A tyrosine in a loop, just beyond a helix lined with leucine and alanine, marked one edge of the binding site. The target was the R protein of a bacterial type I restriction enzyme, possibly just one domain of it, and the binder was a 68-residue miniprotein with four strands and a helix. All structures and binding outcomes here were computed, not measured.

Target sequence: MRGHGLMQAIARVNCVFKDKPGGLVVDYLGLADQLKRALANYTESGGKGQTAINQEEAVAVMLERYEVCCGIFHGFDWSTWITGDPQARLSVLPAAQEHVLAQDDGKNRLVKAVGELSKAFALAVPHEKALEIRHDVAFFQAVKSVLTKSTGEGRRSSEEVEFAIRQIVSKAVSSDEVIDIFAAAGLKKPDISILSDEFLTEVRGMPQRNLAVEMLRKLLEGEIKARGRKNLVQARSFAELLENAIKKYQNRAIETAQVIEELIALAKDLREAGRRGEKLGLTDDEVAFYDALETNDSAVQVLGNETLQAIARELVRVVRANVTIDWTLRENVRAQLRVLVKRVLRKYGYPPDKQEQATRTVLEQAEALSAEWALA

Starting binder: DIEIEFIDYREFSGSGSYLLVFRIKVDDSNFILFLDFDKNGKVTDPVVINYGDDDNIDLADFLLSLFQ

Here is the predicted structure of the unmutated complex.
């Protein structure tokens, strides 16, 4: 009886959330209640869901896109995903990622093909053909997900939704209940740092060479982006080096093992760059302005390092004294800072022909730093 | 904002299992949720399919974790 199955399903939705810790009260009231209301609305409407009249065209598009995704996985057996338990499903992901990454532009082709399949699938649901392939679509999305997953340090989603999810996840579930990029690659999450010699040695030893490149790329991109929140110039420099190494990989200009070694060397250089403030006797904020001033080679030759350090220290003071939370949206404050920055550069004798460019770079750096200060 | 629409209910006569299908929208992120129940009413194979222009991979993983 359909009514009996629906009553059991309603009870099961409630039971899924009852076992969660009390810190999930917001999620329980939001999600569980909405699932119950959606079921009640369906029952009250007499089962009047969307008709299938226009679904035949959506099904045809879905099946075409499905064949494209199957073609990307030609020669790869994902049957364990379909029949296996969650642990068996996790074990398939390293090889699945390597299969995609070994192909020319395989990651981008997969992401596009899965995106198109997913949209057509959503239009075709609840057609019988869509229901039949739902686990295959889930597999394709799982591979897309782990290939596109970032470290999280450099990327932000909607702050309210992300904040609520982070609070619920950290209180209700352990981190091992969410598949991270390390587990999907068959790696142990590092205890200390992704830039440590121990972790880099583990990645060097990975049998999936293309996955190792992808892992290093993701981790370096995240670290570079995170540093860019505080030092835009340093981040731009490392981003260019990373991009050049990846181009050599994509163009097959060098062996994959050599690309891995270049990325490991870049990781070590990035680690050493994080110690730059200690070497200069500057705070991280001061280093950010120092690096901005140093991009003009003639300024280093004319002024020397001690003068550039003095300018950097004064720029930190000037910016902190003259910014508010919303200063980037306020044209009068931006114009005032521009004048003050130029005044500091003139005071210390910064080369006149470079002052305009240096002012622009310093203001970009101030914008990045003030955003970080607002988050603290 | 979370919006949920119940789309379909299916029974599979061979196994006695059930399938519930929901459409879920969280702000700008869109999902299809499949909840499979075995003949004893236990959730067996939850599936979350992300669709739309912006993928929210972390949110999809979180939704799936609620049913595993």
């Amino acid at each position: 009886m359909r009514g009996h199955g629906l009553m059991q399903a309603i009870a099961r939705v409630n039971c899924v959330f009852k076992d969660k810790p009390g810190g999930l009260v917001v999620d329980y009231l939001g999600l569980a209640d909405q699932l119950k209301r959606a079921l009640a609305n369906y029952t009250e409407s007499g089962g009047k869901g969307q008709t299938a009249i226009n679904q035949e065209e959506a099904v045809a598009v879905m099946l075409e896109r499905y064949e494209v995704c199957c073609g990307i996985f030609h020669g790869f057996d994902w049957s364990t995903w379909i029949t296996g338990d969650p642990q068996a499903r996790l074990s398939v992901l390293p090889a699945a990622q390597e299969h995609v990454l070994a192909q020319d532009d395989g990651k981008n082709r997969l992401v596009k093909a899965v995106g198109e399949l997913s949209k057509a699938f959503a239009l075709a649901v609840p057609h019988e053909k869509a229901l039949e392939i739902r686990h295959d679509v889930a597999f394709f999305q799982a591979v897309k997900s782990v290939l596109t997953k970032s470290t999280g340090e450099g990327r932000r989603s909607s702050e309210e939704v992300e904040f609520a999810i982070r609070q619920i996840v950290s209180k209700a579930v352990s981190s091992d209940e969410v598949i991270d990029i390390f587990a999907a690659a068959g790696l142990k999450k590092p205890d200390i740092s992704i830039l440590s010699d121990e972790f880099l040695t583990e990645v060097r030893g990975m049998p999936q060479r293309n996955l190792a490149v992808e892992m290093l790329r993701k981790l370096l991109e995240g670290e570079i982006k995170a540093r860019g929140r505080k030092n835009l110039v340093q981040a731009r420099s490392f981003a260019e080096l990373l991009e050049n190494a990846i181009k050599k990989y994509q163009n097959r200009a060098i062996e994959t093992a050599q690309v891995i070694e270049e990325l490991i060397a870049l990781a070590k250089d990035l680690r050493e760059a994080g110690r730059r403030g200690e070497k200069l006797g500057l705070t991280d904020d001061e280093v950010a302005f120092y690096d901005a001033l140093e991009t003009n080679d003639s300024a280093v030759q004319v002024l020397g390092n001690e003068t550039l350090q003095a300018i950097a220290r004064e720029l930190v003071r000037v910016v902190r004294a003259n910014v508010t939370i919303d200063w980037t949206l306020r044209e009068n404050v931006r114009a005032q800072l521009r004048v003050l920055v130029k005044r500091v550069l003139r005071k210390y004798g910064y080369p006149p022909d470079k002052q305009e460019q240096a002012t622009r770079t310093v203001l970009e750096q101030a914008e990045a730093l003030s955003a970080e200060w607002a988050l603290a | 904002d979370i919006e949920i629409e119940f789309i379909d209910y299916r029974e599979f006569s061979g196994s006695g299992s059930y399938l519930l299908v929901f459409r879920i929208k969280v702000d700008d992120s869109n999902f299809i949720l499949f909840l499979d129940f075995d003949k004893n009413g236990k959730v067996t194979d939850p599936v979350v399919i992300n669709y739309g222009d912006d993928d929210n991979i972390d949110l999809a993983d979180f939704l799936l974790s609620l049913f595993q």

Each variant was made by mutating the best design so far and was compared with it.

## Position 20

The mutation p.Leu20Ile was predicted to be tolerated and was not kept. Leucine and isoleucine on the binder's second strand both rested against target Ala9, suggesting that this small nonpolar contact accepted either branching pattern.

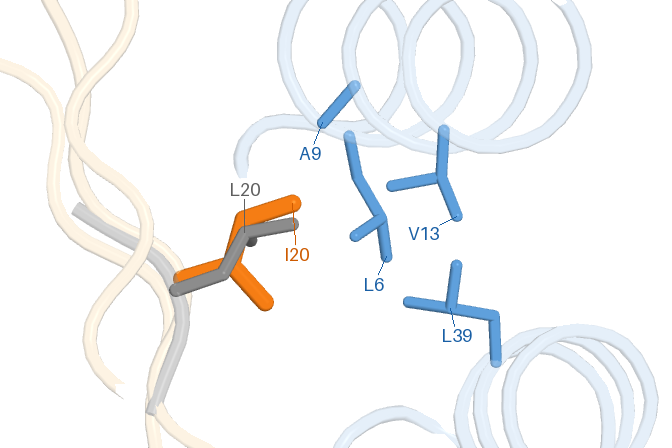
The p.Leu20Ile site near target Leu6, Ala9, Val13 and Leu39, with the old side chain gray, the new one orange and target residues blue. In every panel, a dashed line is a polar contact in that particular model; the discussion ignores those that don't recur across predictions.

## Positions 19, 36 and 67

With p.Leu19Pro + p.Asp36Lys + p.Phe67Glu, predicted affinity decreased sharply, and the variant was discarded. Binder Leu19 had touched target Leu131 and Arg134, Asp36 had formed a salt bridge with that arginine, and Phe67 had lain against target Val16 and Phe17. The variant could not be placed reliably on the target. Proline can disrupt a strand, lysine could repel the arginine, and glutamate suits a greasy surface poorly, but their effects could not be separated.

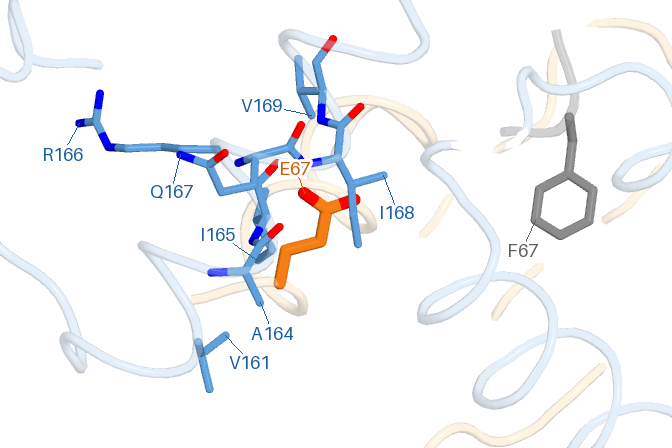
The p.Phe67Glu site, with the variant overlaid on the earlier pose, near target Ile165, Arg166, Gln167 and Ile168.

## Position 61

The mutation p.Asp61Asn was predicted to improve binding and gave the new best design so far. On the binder's helix, aspartate had formed a salt bridge with target Lys149, whereas asparagine lay against target Arg166. A neutral amide may have been easier to accommodate near the target's acidic Glu159 and Glu162, outweighing the lost bridge.

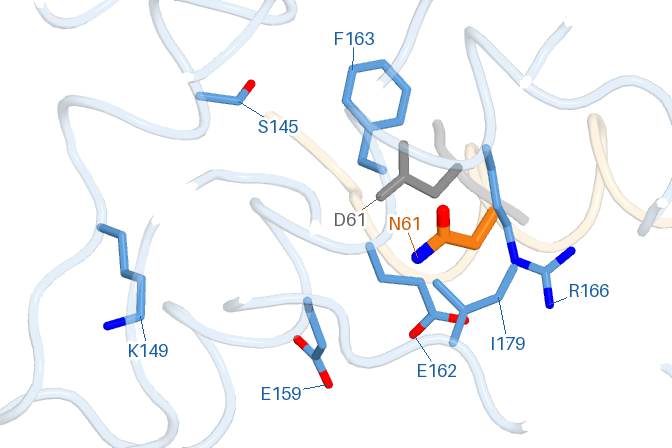
The p.Asp61Asn site with target Lys149, Glu159, Glu162, Phe163 and Arg166.

## Position 6

The mutation p.Phe6Lys left predicted affinity essentially unchanged and was not kept. Phenylalanine on the binder's first strand had nestled among target Leu6, Ala38, Leu39 and the loop tyrosine, Tyr42. Lysine instead hydrogen-bonded to the backbone of target Thr43 as the binder shifted. This position apparently could trade nonpolar packing for a polar contact with the loop.

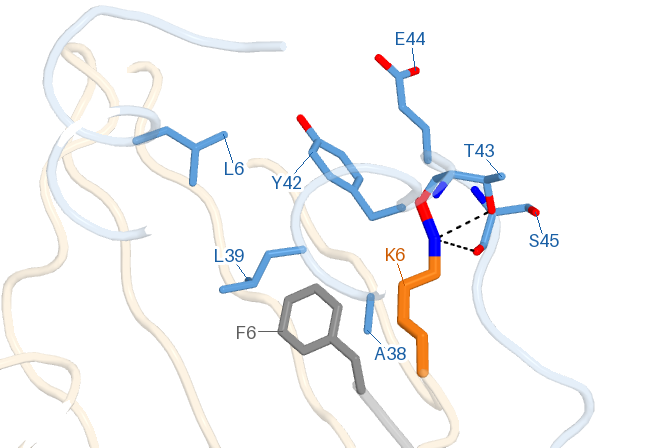
The p.Phe6Lys site with target Leu6, Ala38, Leu39, Tyr42 and Thr43.

## Position 55

The variant p.Asp55Arg ranked lower and was dropped. Neither side chain in this binder loop held a consistent target contact in this comparison, so the contacts did not explain the result. Aspartate had paired with target Lys144 in the starting model, which hinted that a positive charge was unwelcome nearby.

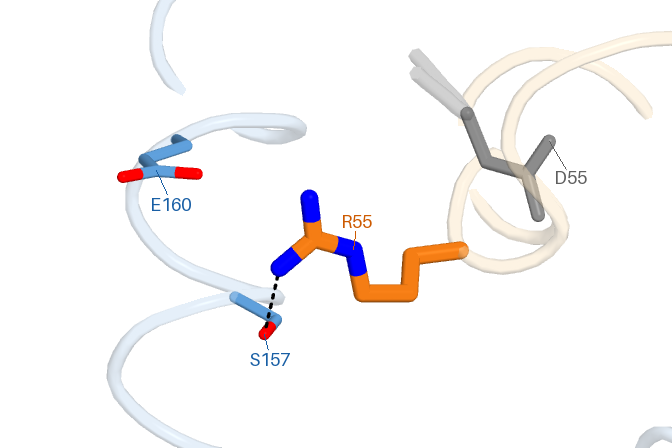
The p.Asp55Arg site near target Ser157 and Glu160.

## Position 22

The mutation p.Phe22Asp was predicted to be severely damaging and was discarded. Phenylalanine on the second strand had pressed against target Leu35. Aspartate hydrogen-bonded to target Tyr28 instead, the binder moved, and its Ile2 and Ile4 lost their packing against the target helix bearing Gln34 and Leu35. A short, charged side chain probably could not replace the ring on this hydrophobic surface.

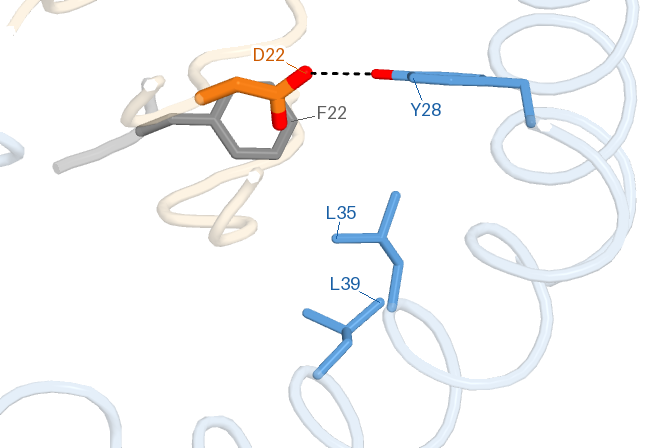
The p.Phe22Asp site with target Tyr28, Leu35 and Leu39.

## Position 68

For p.Gln68Leu, predicted affinity held steady, and glutamine was retained. This terminal residue had hydrogen-bonded to target Arg166 and the Val169 backbone, while leucine only grazed target Lys20. New packing elsewhere, including binder Ile2 on target Leu31 and binder Phe67 on target Leu35, may have offset the loss.

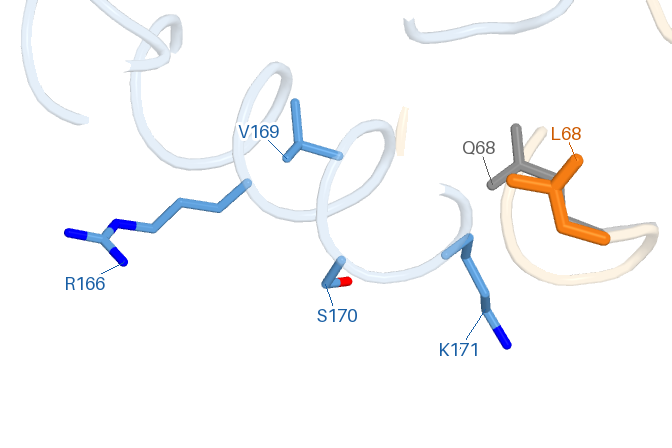
The p.Gln68Leu site with target Arg166, Val169, Ser170 and Lys171.

## Positions 6, 41 and 58

The combination p.Phe6Gln + p.Gly41Asp + p.Asp58Glu was predicted to be advantageous and became the best design so far. The binder shifted, and its Gln6 gave up phenylalanine's contacts with target Leu6, Ala38 and Leu39, stayed against Tyr42, and hydrogen-bonded to both the side chain and backbone of Thr43. In a binder loop, Gly41 had only brushed target Arg12, whereas Asp41 lay against target Arg2.

On the binder's helix, Glu58 remained close to the like-charged target Glu159, as aspartate had been, but also packed against it and hydrogen-bonded to target Tyr28. The extra reach plausibly helped, although no single mutation could be credited.

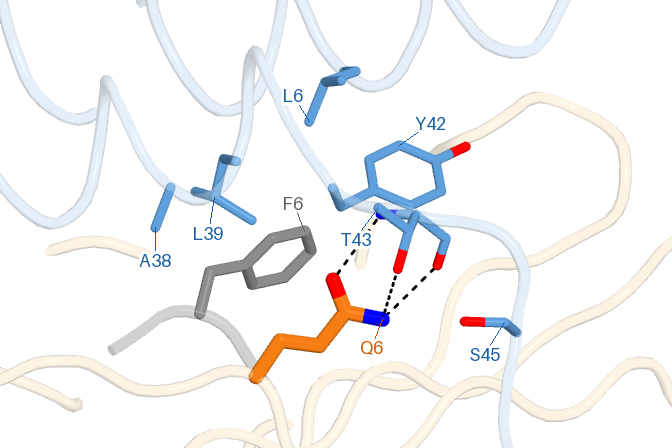
The p.Phe6Gln site with target Leu6, Ala38, Leu39, Tyr42 and Thr43.

## Position 57

The variant p.Ile57Val ranked about level and was not adopted. Both side chains on the binder's helix touched target Glu159, Glu160 and Phe163, so isoleucine's extra carbon seemed dispensable.

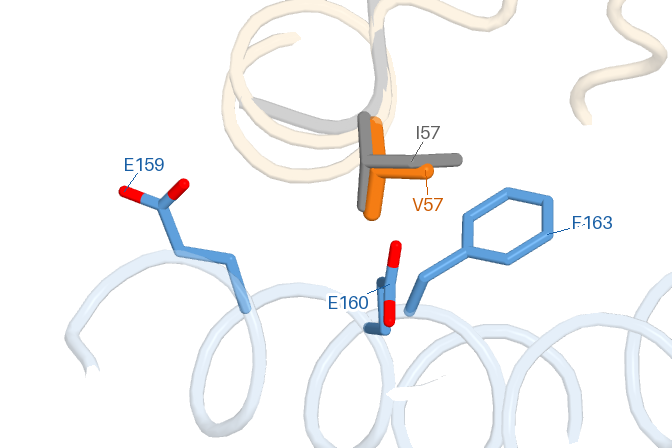
The p.Ile57Val site with target Glu159, Glu160 and Phe163.

## Positions 41, 43 and 45

Together, p.Asp41Glu + p.Val43Ile + p.Asp45Ala were predicted to be tolerated and were not kept. Binder Glu41 preserved the contact with target Arg2, reached Gly3 and Gly5, and hydrogen-bonded to the Gly3 backbone. Binder Ile43 met target Ala9, where valine had lacked a stable partner. Position 45 skimmed target His135 before and after, but lost faint contacts with Arg89 and Ser170. The added contacts in this loop brought no net predicted gain.

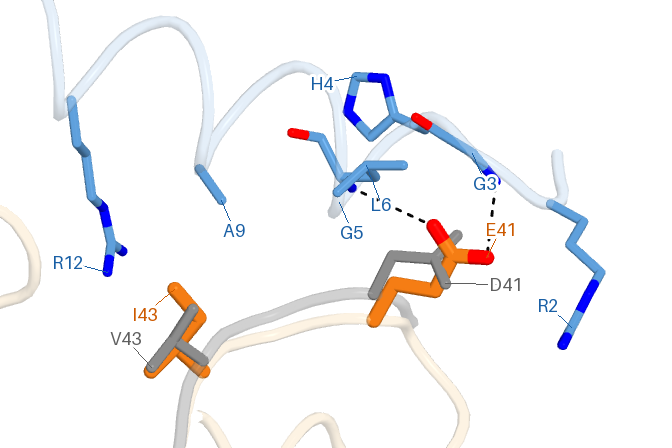
The p.Asp41Glu + p.Val43Ile sites with target Arg2, Gly3, Gly5 and Ala9.

## Position 10

The mutation p.Arg10Leu was predicted to impair binding and was dropped. Arginine on the first strand had hydrogen-bonded to the backbone of target Pro126 while lying along Leu131. Leucine hardly reached Leu131, and binder Gln6 also lost its bond to the side chain of target Thr43. Arginine's length and hydrogen-bonding tip probably both mattered.

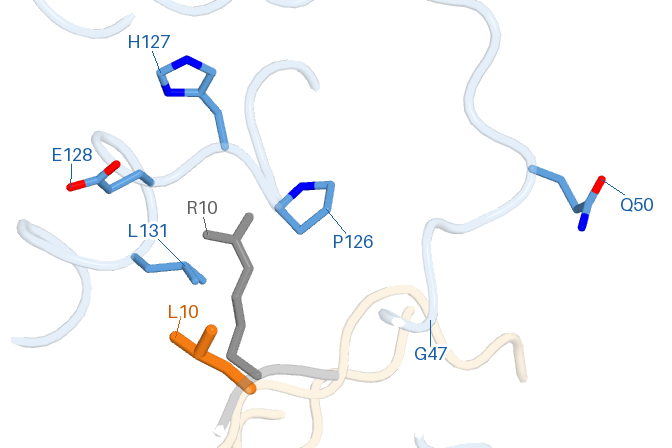
The p.Arg10Leu site with target Pro126, His127, Glu128 and Leu131.

## Positions 22, 45 and 48

The variant p.Phe22Leu + p.Asp45Leu + p.Val48Thr ranked far lower and was discarded. Binder position 22 exchanged target Ala38 and Leu39 for Leu35, and Leu45 settled against target His135, which aspartate had only skimmed. Binder Val48 had made a backbone hydrogen bond to target Gln167, while threonine merely grazed target Gln141. The binder shifted, and its Gln6 lost contact with target Tyr42 and the Thr43 backbone. Losing the ring at position 22 again was a plausible cause, but was not isolated here.

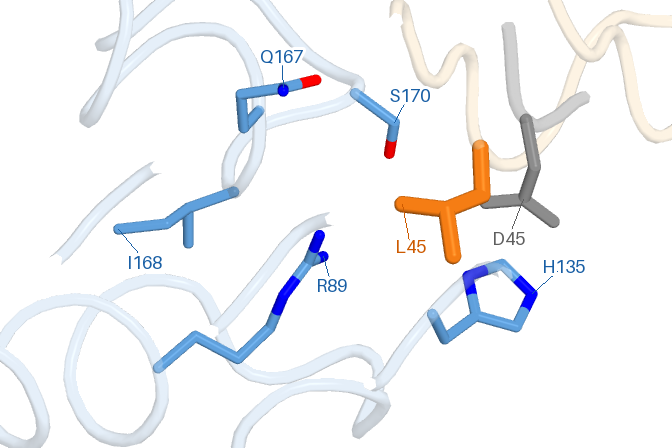
The p.Asp45Leu site with target Arg89, His135, Gln167 and Ser170.

## Positions 19, 64 and 67

With p.Leu19Phe + p.Leu64Val + p.Phe67Trp, predicted affinity decreased, and the variant was dropped. Binder Phe19 kept leucine's contacts with target Leu131 and Arg134. Binder Trp67 stayed on target Leu35 and Leu39 and added a backbone hydrogen bond to Arg12. Binder Val64, however, lost leucine's hold on target Phe163, Arg166 and Gln167, and the binder's Ile57 and Asn61 also lost contacts. Shortening position 64 may have loosened the helix, though the larger rings could have contributed.

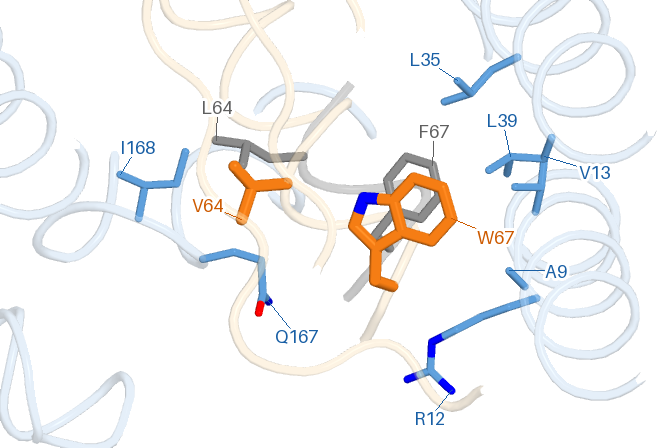
The p.Leu64Val + p.Phe67Trp sites with target Arg12, Leu35, Leu39 and Gln167.

## What the predictions favored

The overall best design carried p.Phe6Gln + p.Gly41Asp + p.Asp58Glu + p.Asp61Asn. It ranked far higher than the start and had a confidently predicted interface.

Final binder: DIEIEQIDYREFSGSGSYLLVFRIKVDDSNFILFLDFDKNDKVTDPVVINYGDDDNIELANFLLSLFQ

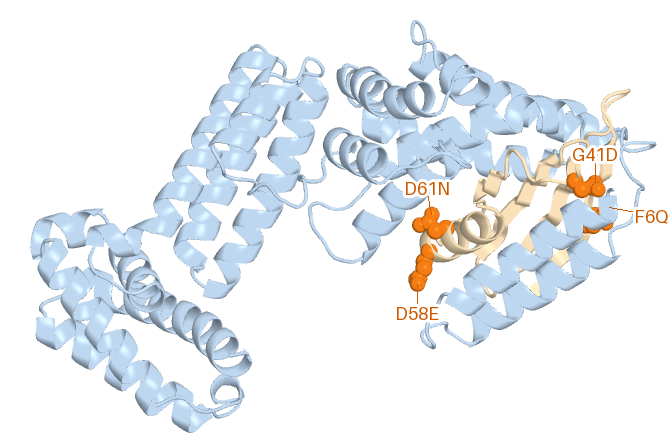
The final complex, with the target pale blue, the binder pale orange and side chains differing from the start shown as orange spheres.

The predictions favored hydrophobic cover for the target's Leu35, Ala38 and Leu39, supplied by binder Phe22 and Phe67. They also favored a long hydrogen-bond donor at binder position 10, reaching the backbone of target Pro126, and asparagine over aspartate at 61. Binder Gln6 by the target's Tyr42 loop, Asp41 by Arg2 and Glu58 by Tyr28 were supported as a group.

With less direct evidence, the models favored keeping binder Leu19 and Asp36 against target Arg134, Val48 by Gln167 and Leu64 against Phe163. Positions 20 and 57 accepted similar aliphatic side chains, and 68 accepted leucine. The clearest changes to avoid, by these predictions, were aspartate at 22, leucine at 10 and arginine at 55.